# A minibinder for a DUF7673 family protein

The site on this DUF7673 family protein from Burkholderiaceae posed a problem of mixed chemistry. Arginines, acids and histidines lay beside exposed backbone and a hydrophobic patch, and an 80-residue minibinder had to meet them all, mainly with its third and fourth helices. All structures and binding effects described here were computed, not measured.

Target sequence: MNYTANQHRASRLKKLPPLRERFATDSGAQAAHRLFDICWRHAGGSTSPVAEFLVGLYNKNYAGGDPAWLCKWTDDATFDDIIATMRWIRANSQYEIHHVCSGDGGAVMLELMQRFELWPRREPE

Starting binder: SKEEIRAKLRAILAGDEIDEAFVRLLDDLRQAVEAFLPNIEPDDQAELTSTLDSLRNADPLLREFYKEHLRSFVEYLLNQ

Here is the predicted structure of the unmutated complex.
Amino acid sequence: MNYTANQHRASRLKKLPPLRERFATDSGAQAAHRLFDICWRHAGGSTSPVAEFLVGLYNKNYAGGDPAWLCKWTDDATFDDIIATMRWIRANSQYEIHHVCSGDGGAVMLELMQRFELWPRREPE
Amino acid sequence: SKEEIRAKLRAILAGDEIDEAFVRLLDDLRQAVEAFLPNIEPDDQAELTSTLDSLRNADPLLREFYKEHLRSFVEYLLNQ
Repeated sequence: MNYTANQHRASRLKKLPPLRERFATDSGAQAAHRLFDICWRHAGGSTSPVAEFLVGLYNKNYAGGDPAWLCKWTDDATFDDIIATMRWIRANSQYEIHHVCSGDGGAVMLELMQRFELWPRREPE
Repeated sequence: SKEEIRAKLRAILAGDEIDEAFVRLLDDLRQAVEAFLPNIEPDDQAELTSTLDSLRNADPLLREFYKEHLRSFVEYLLNQ
């Protein structure tokens, strides 16, 4: 009888895992981790340019970063972190975005997507 | 070997039920990866373990999510 997409939700991940030790002095990874932290500090429920940017780096089938949104709806510090994150991914293409977080990367990305309503997507029959 | 690990991964990705054989495939994959990467970094080990645990406990929709996550992560491990 009860049947919503929210019933498929994984356990909430209350705390963002810390930056991986291997990136302790990597300013680009630190910038990416600050973007994740923004998403964890503020409630979801509606779309977020930062959340869509991070999810787009993880899997383009769920979201993508809209350049107009990223330019117009983020403050200077957040925009600088977005640019630094893109540079870091470009320079470190062997990594996935969630690798900046210690362990449990699947739970991080699932929580992010569920919090901002980017997963699951259901097609009408 | 990388080819052995990829073969186990393909078998896992093709599975459609969480039965004893599937769970053995998950354990076999973990053992093969650990043998290939005996000095695996602790955070990478933790992510491998958490991904496999999540997959074995997932309902069908989450199962497809964690299969894709596992595939991507194993390729990352093999290409270090």

Each design made one or more swaps in the baseline, the best binder up to that point.

Design 1. Y76R replaced a helix 4 tyrosine that hydrogen-bonded to target R22 and packed against Y95 and H99. Taken alone, the swap was predicted to weaken binding greatly. The arginine formed a salt bridge with target E96 but kept none of the tyrosine's contacts. Losing the ring and bringing positive charge toward R22 probably outweighed the new ion pair.

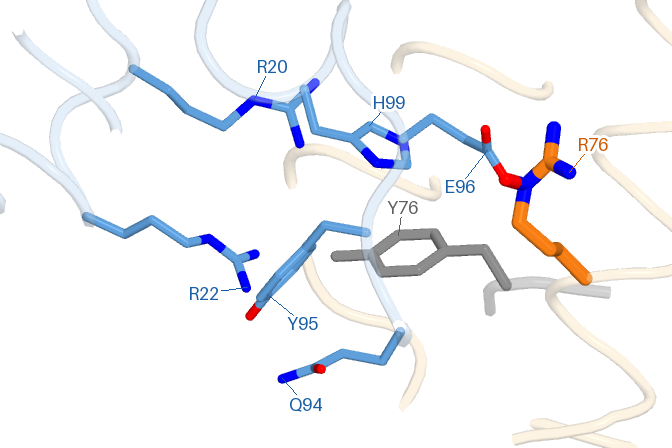
Y76R near target R22, Y95, E96 and H99, with the old side chain gray, the new one orange and target residues blue. These views use one predicted model apiece and draw its polar contacts as dashes; a bond that most other predictions lack is treated as absent in the text.

Design 2. D43H, D44W and S50L on helix 3 accompanied Y76M. D43 had rested against target R20 and S102, D44 had paired with R20 and R22, S50 had hydrogen-bonded to D104, and Y76 had met R22, Y95 and H99. The computed verdict was strongly unfavorable. No reliable bound arrangement emerged. Removing acids beside the arginines was a plausible cause, though no swap was isolated.

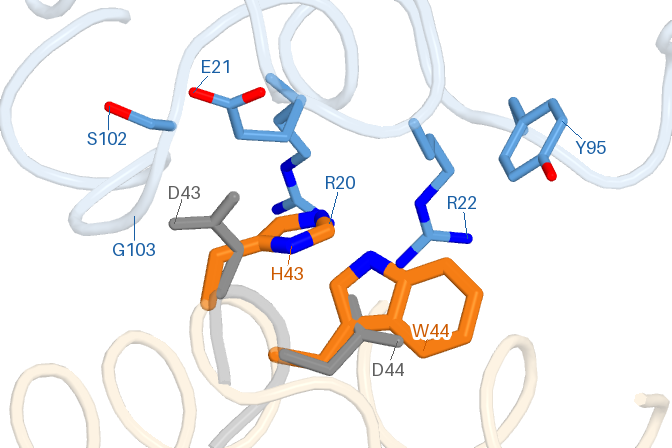
D43H and D44W laid onto the earlier pose, near target R20, R22 and S102.

Design 3. F73E exchanged a helix 4 phenylalanine that packed on target H99. It improved predicted binding. The glutamate stayed against H99 and hydrogen-bonded to both H98 and H99, while binder E47 gained bonds to the backbone of target D104 and G106. A carboxylate could accept hydrogen bonds from histidines, as a phenyl ring could not, which likely explained the gain. This design became the baseline.

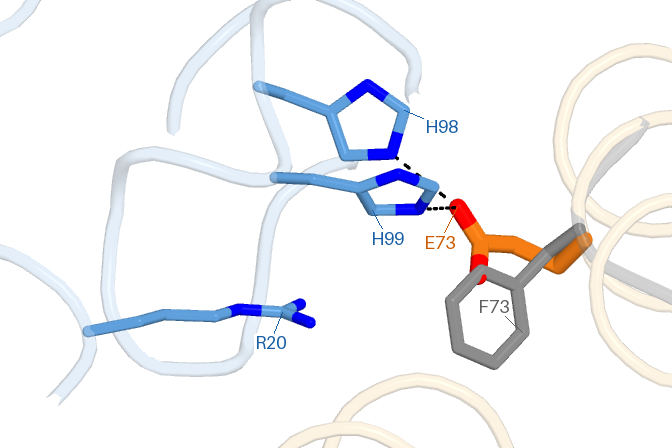
F73E beside target R20, H98 and H99.

Design 4. S72I removed a helix 4 hydroxyl that bonded to target E96. Modelled binding was on par with the baseline, which was retained. Isoleucine lay against target Y58 and E96, apparently trading a polar contact for packing of similar worth.

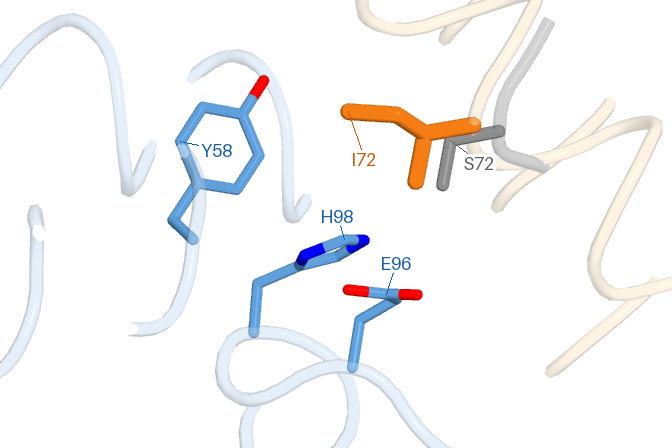
S72I with target Y58, E96 and H98.

Design 5. A58G altered the binder loop before helix 4, where alanine had no lasting contact with the target. Predicted affinity matched the baseline, and the swap was set aside. Glycine made no lasting contact either, so the methyl group seemed dispensable.

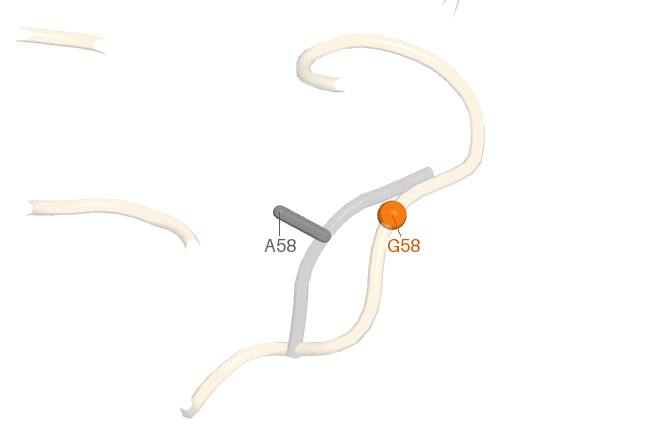
A58G, with no target residue near enough to be drawn.

Design 6. E47I on helix 3 joined Y66N, E68Q and E73K on helix 4. E47 had bound target R20 and the backbone of D104 to G106, Y66 had packed on G106 and L110, E68 had grazed N59 and Y62, and E73 had bonded to H98 and H99. With these swaps, the binder's hold was expected to loosen sharply. The complex could not be modelled with confidence. Reversing the charge beside the histidines was one suspect among several.

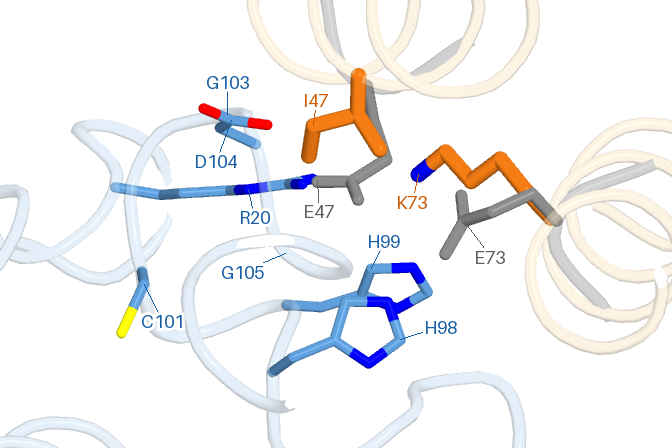
E47I and E73K laid onto the earlier pose, near target R20, H98, H99 and D104.

Design 7. A46Q, S50H, Y66H and Y76H spanned both helices. A46 had brushed target G103, S50 had bonded to D104, Y66 had covered G106 and L110, and Y76 had engaged R22, Y95 and H99. Together, the swaps were predicted to bind less tightly than the baseline. Q46 and H50 added contacts with target G103, but H66 hardly reached L110, and H76 kept its packing while bonding to the Q94 backbone instead of R22. Salt bridges from binder D44 to R22 and E47 to R20 also disappeared. These losses probably dominated, although blame could not be apportioned.

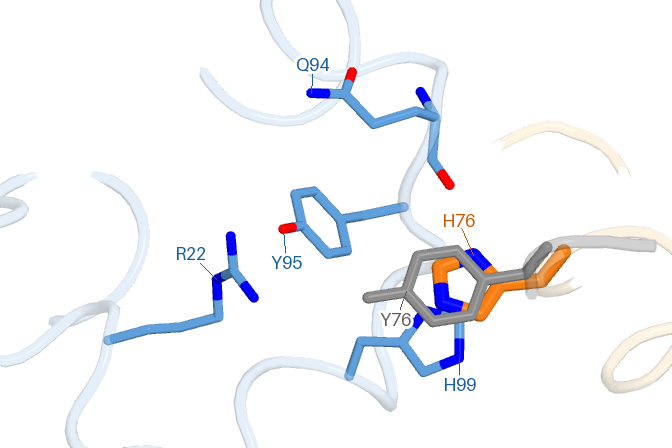
Y76H among target R22, Q94, Y95 and H99.

Design 8. E47R reversed the charge of the helix 3 glutamate that held target R20 and the D104 to G106 backbone. The prediction was decidedly unfavorable. The arginine bonded to target H99 but sat close to R20 and R22, and binder D44 lost its bridge to R20. Repulsion between like charges was the likely cause, despite new salt bridges from binder D43.

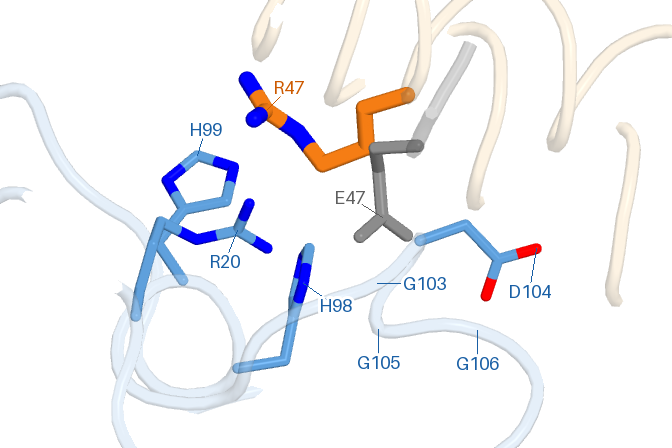
E47R near target R20, H99 and D104 to G106.

Design 9. E41Y, D43N, D59E and E73A changed four acids. Loop residue E41 had paired with target R22, D43 had touched R20 and S102, D59 had bonded to H8, and E73 to H98 and H99. The combination severely impaired predicted binding. It yielded no dependable pose, perhaps because so much negative charge was withdrawn from the arginines and histidines at once.

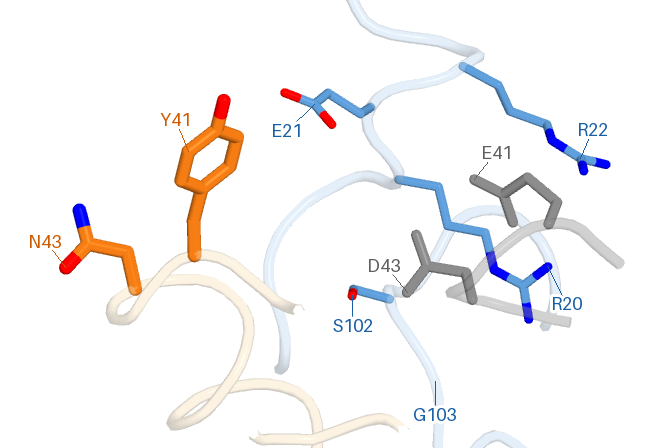
D43N and E41Y laid onto the earlier pose, near target R20, R22 and S102.

Design 10. E41D, D59T, L62P and S72N replaced the partners of target R22, H8, the A10/L110/W119 patch and E96, respectively. Computed binding was comparable to the baseline, which stood. D41 preserved the salt bridge, P62 near the start of helix 4 touched only W119, and T59 and N72 had no steady partners. The lost contacts appeared to matter little.

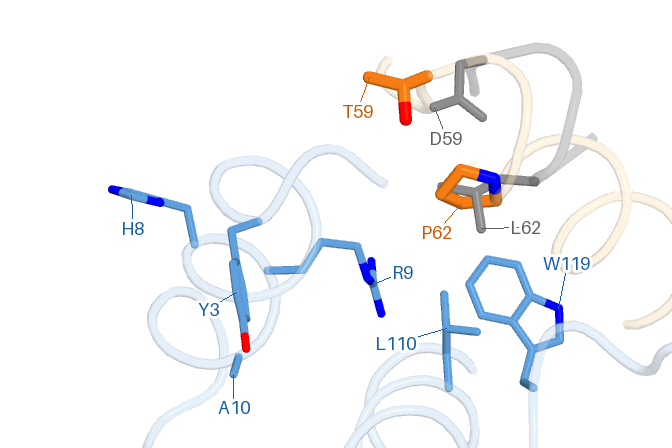
L62P and D59T near target H8, A10, L110 and W119.

Design 11. E47Y put an aromatic ring in place of the glutamate bound to target R20 and the D104 to G106 backbone. Predicted affinity was about unchanged, so the glutamate stayed. Tyrosine bonded to the backbone of target H99 and C101 and packed on H99 and G103, while binder E41 and D43 paired with R20. An acid was thus apparently optional here, given other contacts and no added positive charge.

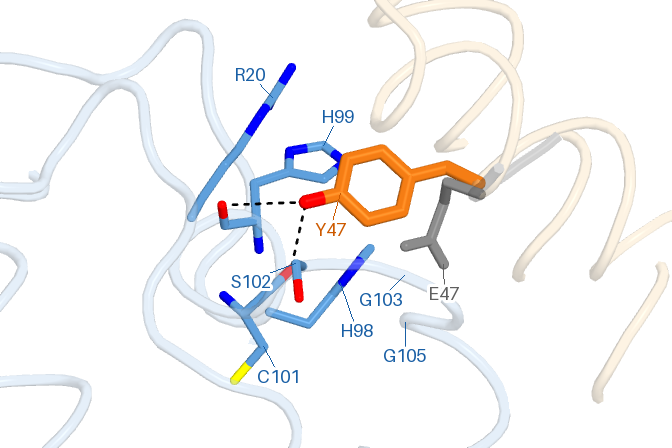
E47Y with target R20, H99, C101 and G103.

Design 12. A46S added a hydroxyl to a helix 3 residue that only skimmed target G103. The binder's hold was expected to stay much the same, and the swap was not kept. Serine made equally little contact, consistent with a position on the rim.

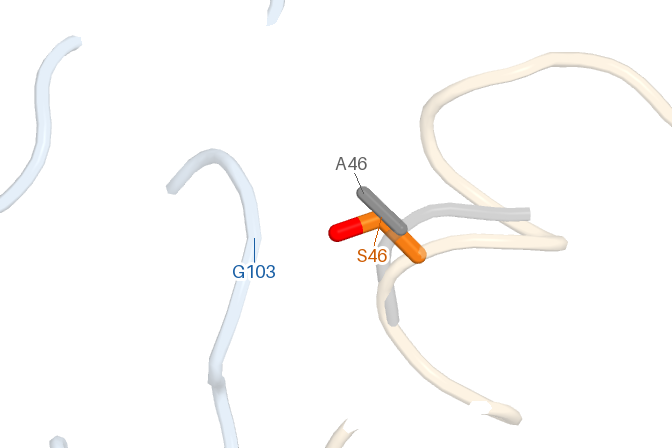
A46S beside target G103.

Design 13. H69Y enlarged a helix 4 residue that packed among target Y58, H98, G105 and G106, bonding to Y58 and the G106 backbone. On its own, it was predicted to weaken binding. Tyrosine kept the packing and backbone bond but traded the Y58 bond for one to H98, and binder S72 lost its bond to E96. The smaller imidazole may have fitted better, though the contacts explained this only partly.

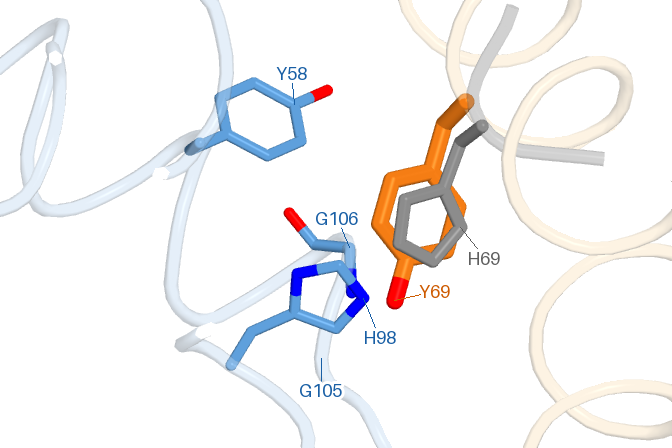
H69Y among target Y58, H98, G105 and G106.

Design 14. T49V, D59S, L61R and L62A fell on helix 3, the following loop and helix 4. T49 had no regular partner, D59 had bonded to target H8, L61 had touched Y3 and A5, and L62 had packed on A10, L110 and W119. The computed verdict was neutral, leaving the baseline in place. V49 and S59 made no steady contact, R61 lay on W119, and A62 scarcely reached the target. Neither leucine seemed essential.

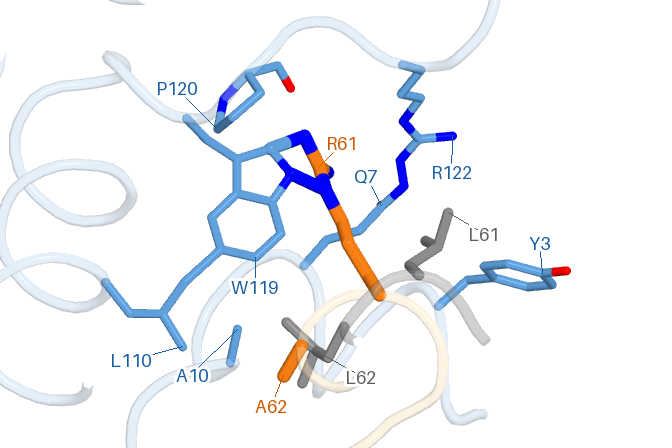
L61R and L62A near target Y3, A10, L110 and W119.

Design 15. L61R alone replaced the leucine that touched target Y3 and A5. It left predicted binding essentially unmoved and was not adopted. Arginine only grazed Y3 and W119, suggesting that positive charge was harmless at this edge.

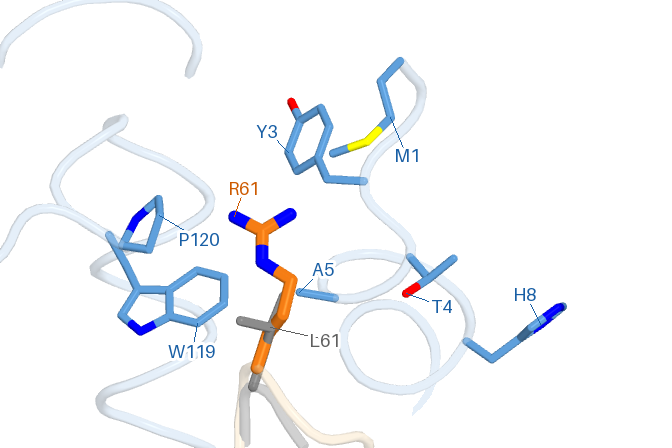
L61R near target Y3, A5 and W119.

Design 16. Q45L on helix 3 came with A58G, D59T and L62E. Q45 and A58 had no steady partners, D59 had bonded to target H8, and L62 had packed on A10, L110 and W119. Modelled binding was better than the baseline, and all four swaps were kept. L45, G58 and T59 made no lasting contact, and E62 just brushed L110. Binder F65 gained packing on target M109, but it had also done so in neutral designs. The contacts did not explain the improvement, and no single swap could be credited.

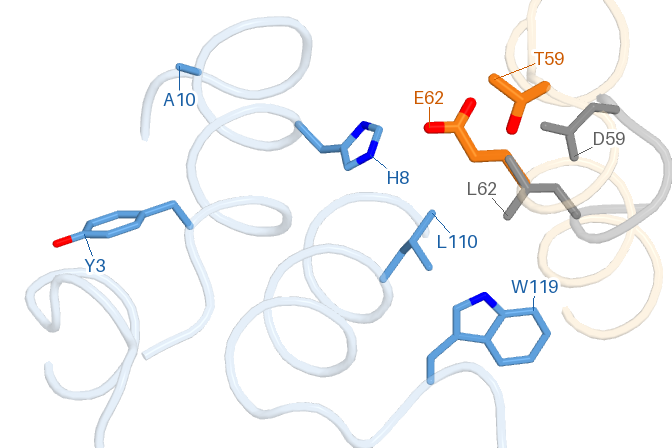
L62E and D59T near target H8, A10, L110 and W119.

Design 16 was the best overall, carrying Q45L, A58G, D59T, L62E and F73E. Its interface was modelled with confidence, and its predicted binding far exceeded that of the starting binder.

Final binder: SKEEIRAKLRAILAGDEIDEAFVRLLDDLRQAVEAFLPNIEPDDLAELTSTLDSLRNGTPLEREFYKEHLRSEVEYLLNQ

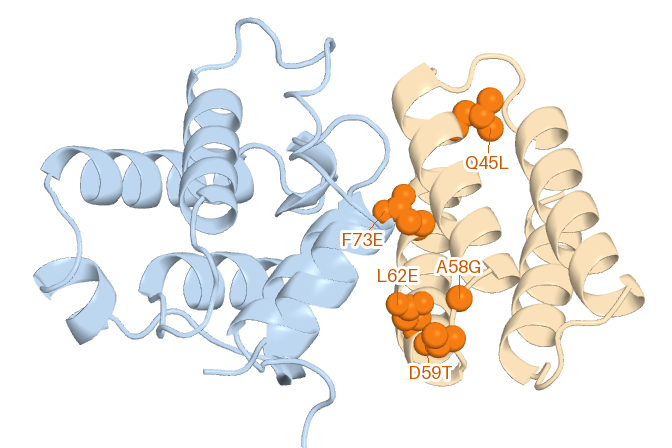
The final complex, with the target pale blue, the binder pale orange and side chains that differ from the start as orange spheres.

The predictions favored acids facing the target's arginines and histidines: binder D43, D44 and E47 near R20 and R22, and E73 against H98 and H99. Position 47 also accepted tyrosine. On helix 4, they favored histidine over tyrosine at 69, against target Y58 and G106, and tyrosine at 76, against R22, Y95 and H99. Binder F65 and Y66 covered the hydrophobic surface around target L110, although F65 was never varied and Y66 never alone. Positions 46, 58, 59, 61, 62 and 72 tolerated change. The predictions argued against arginine at 47 or 76 and against stripping several acids from the polar side of the interface.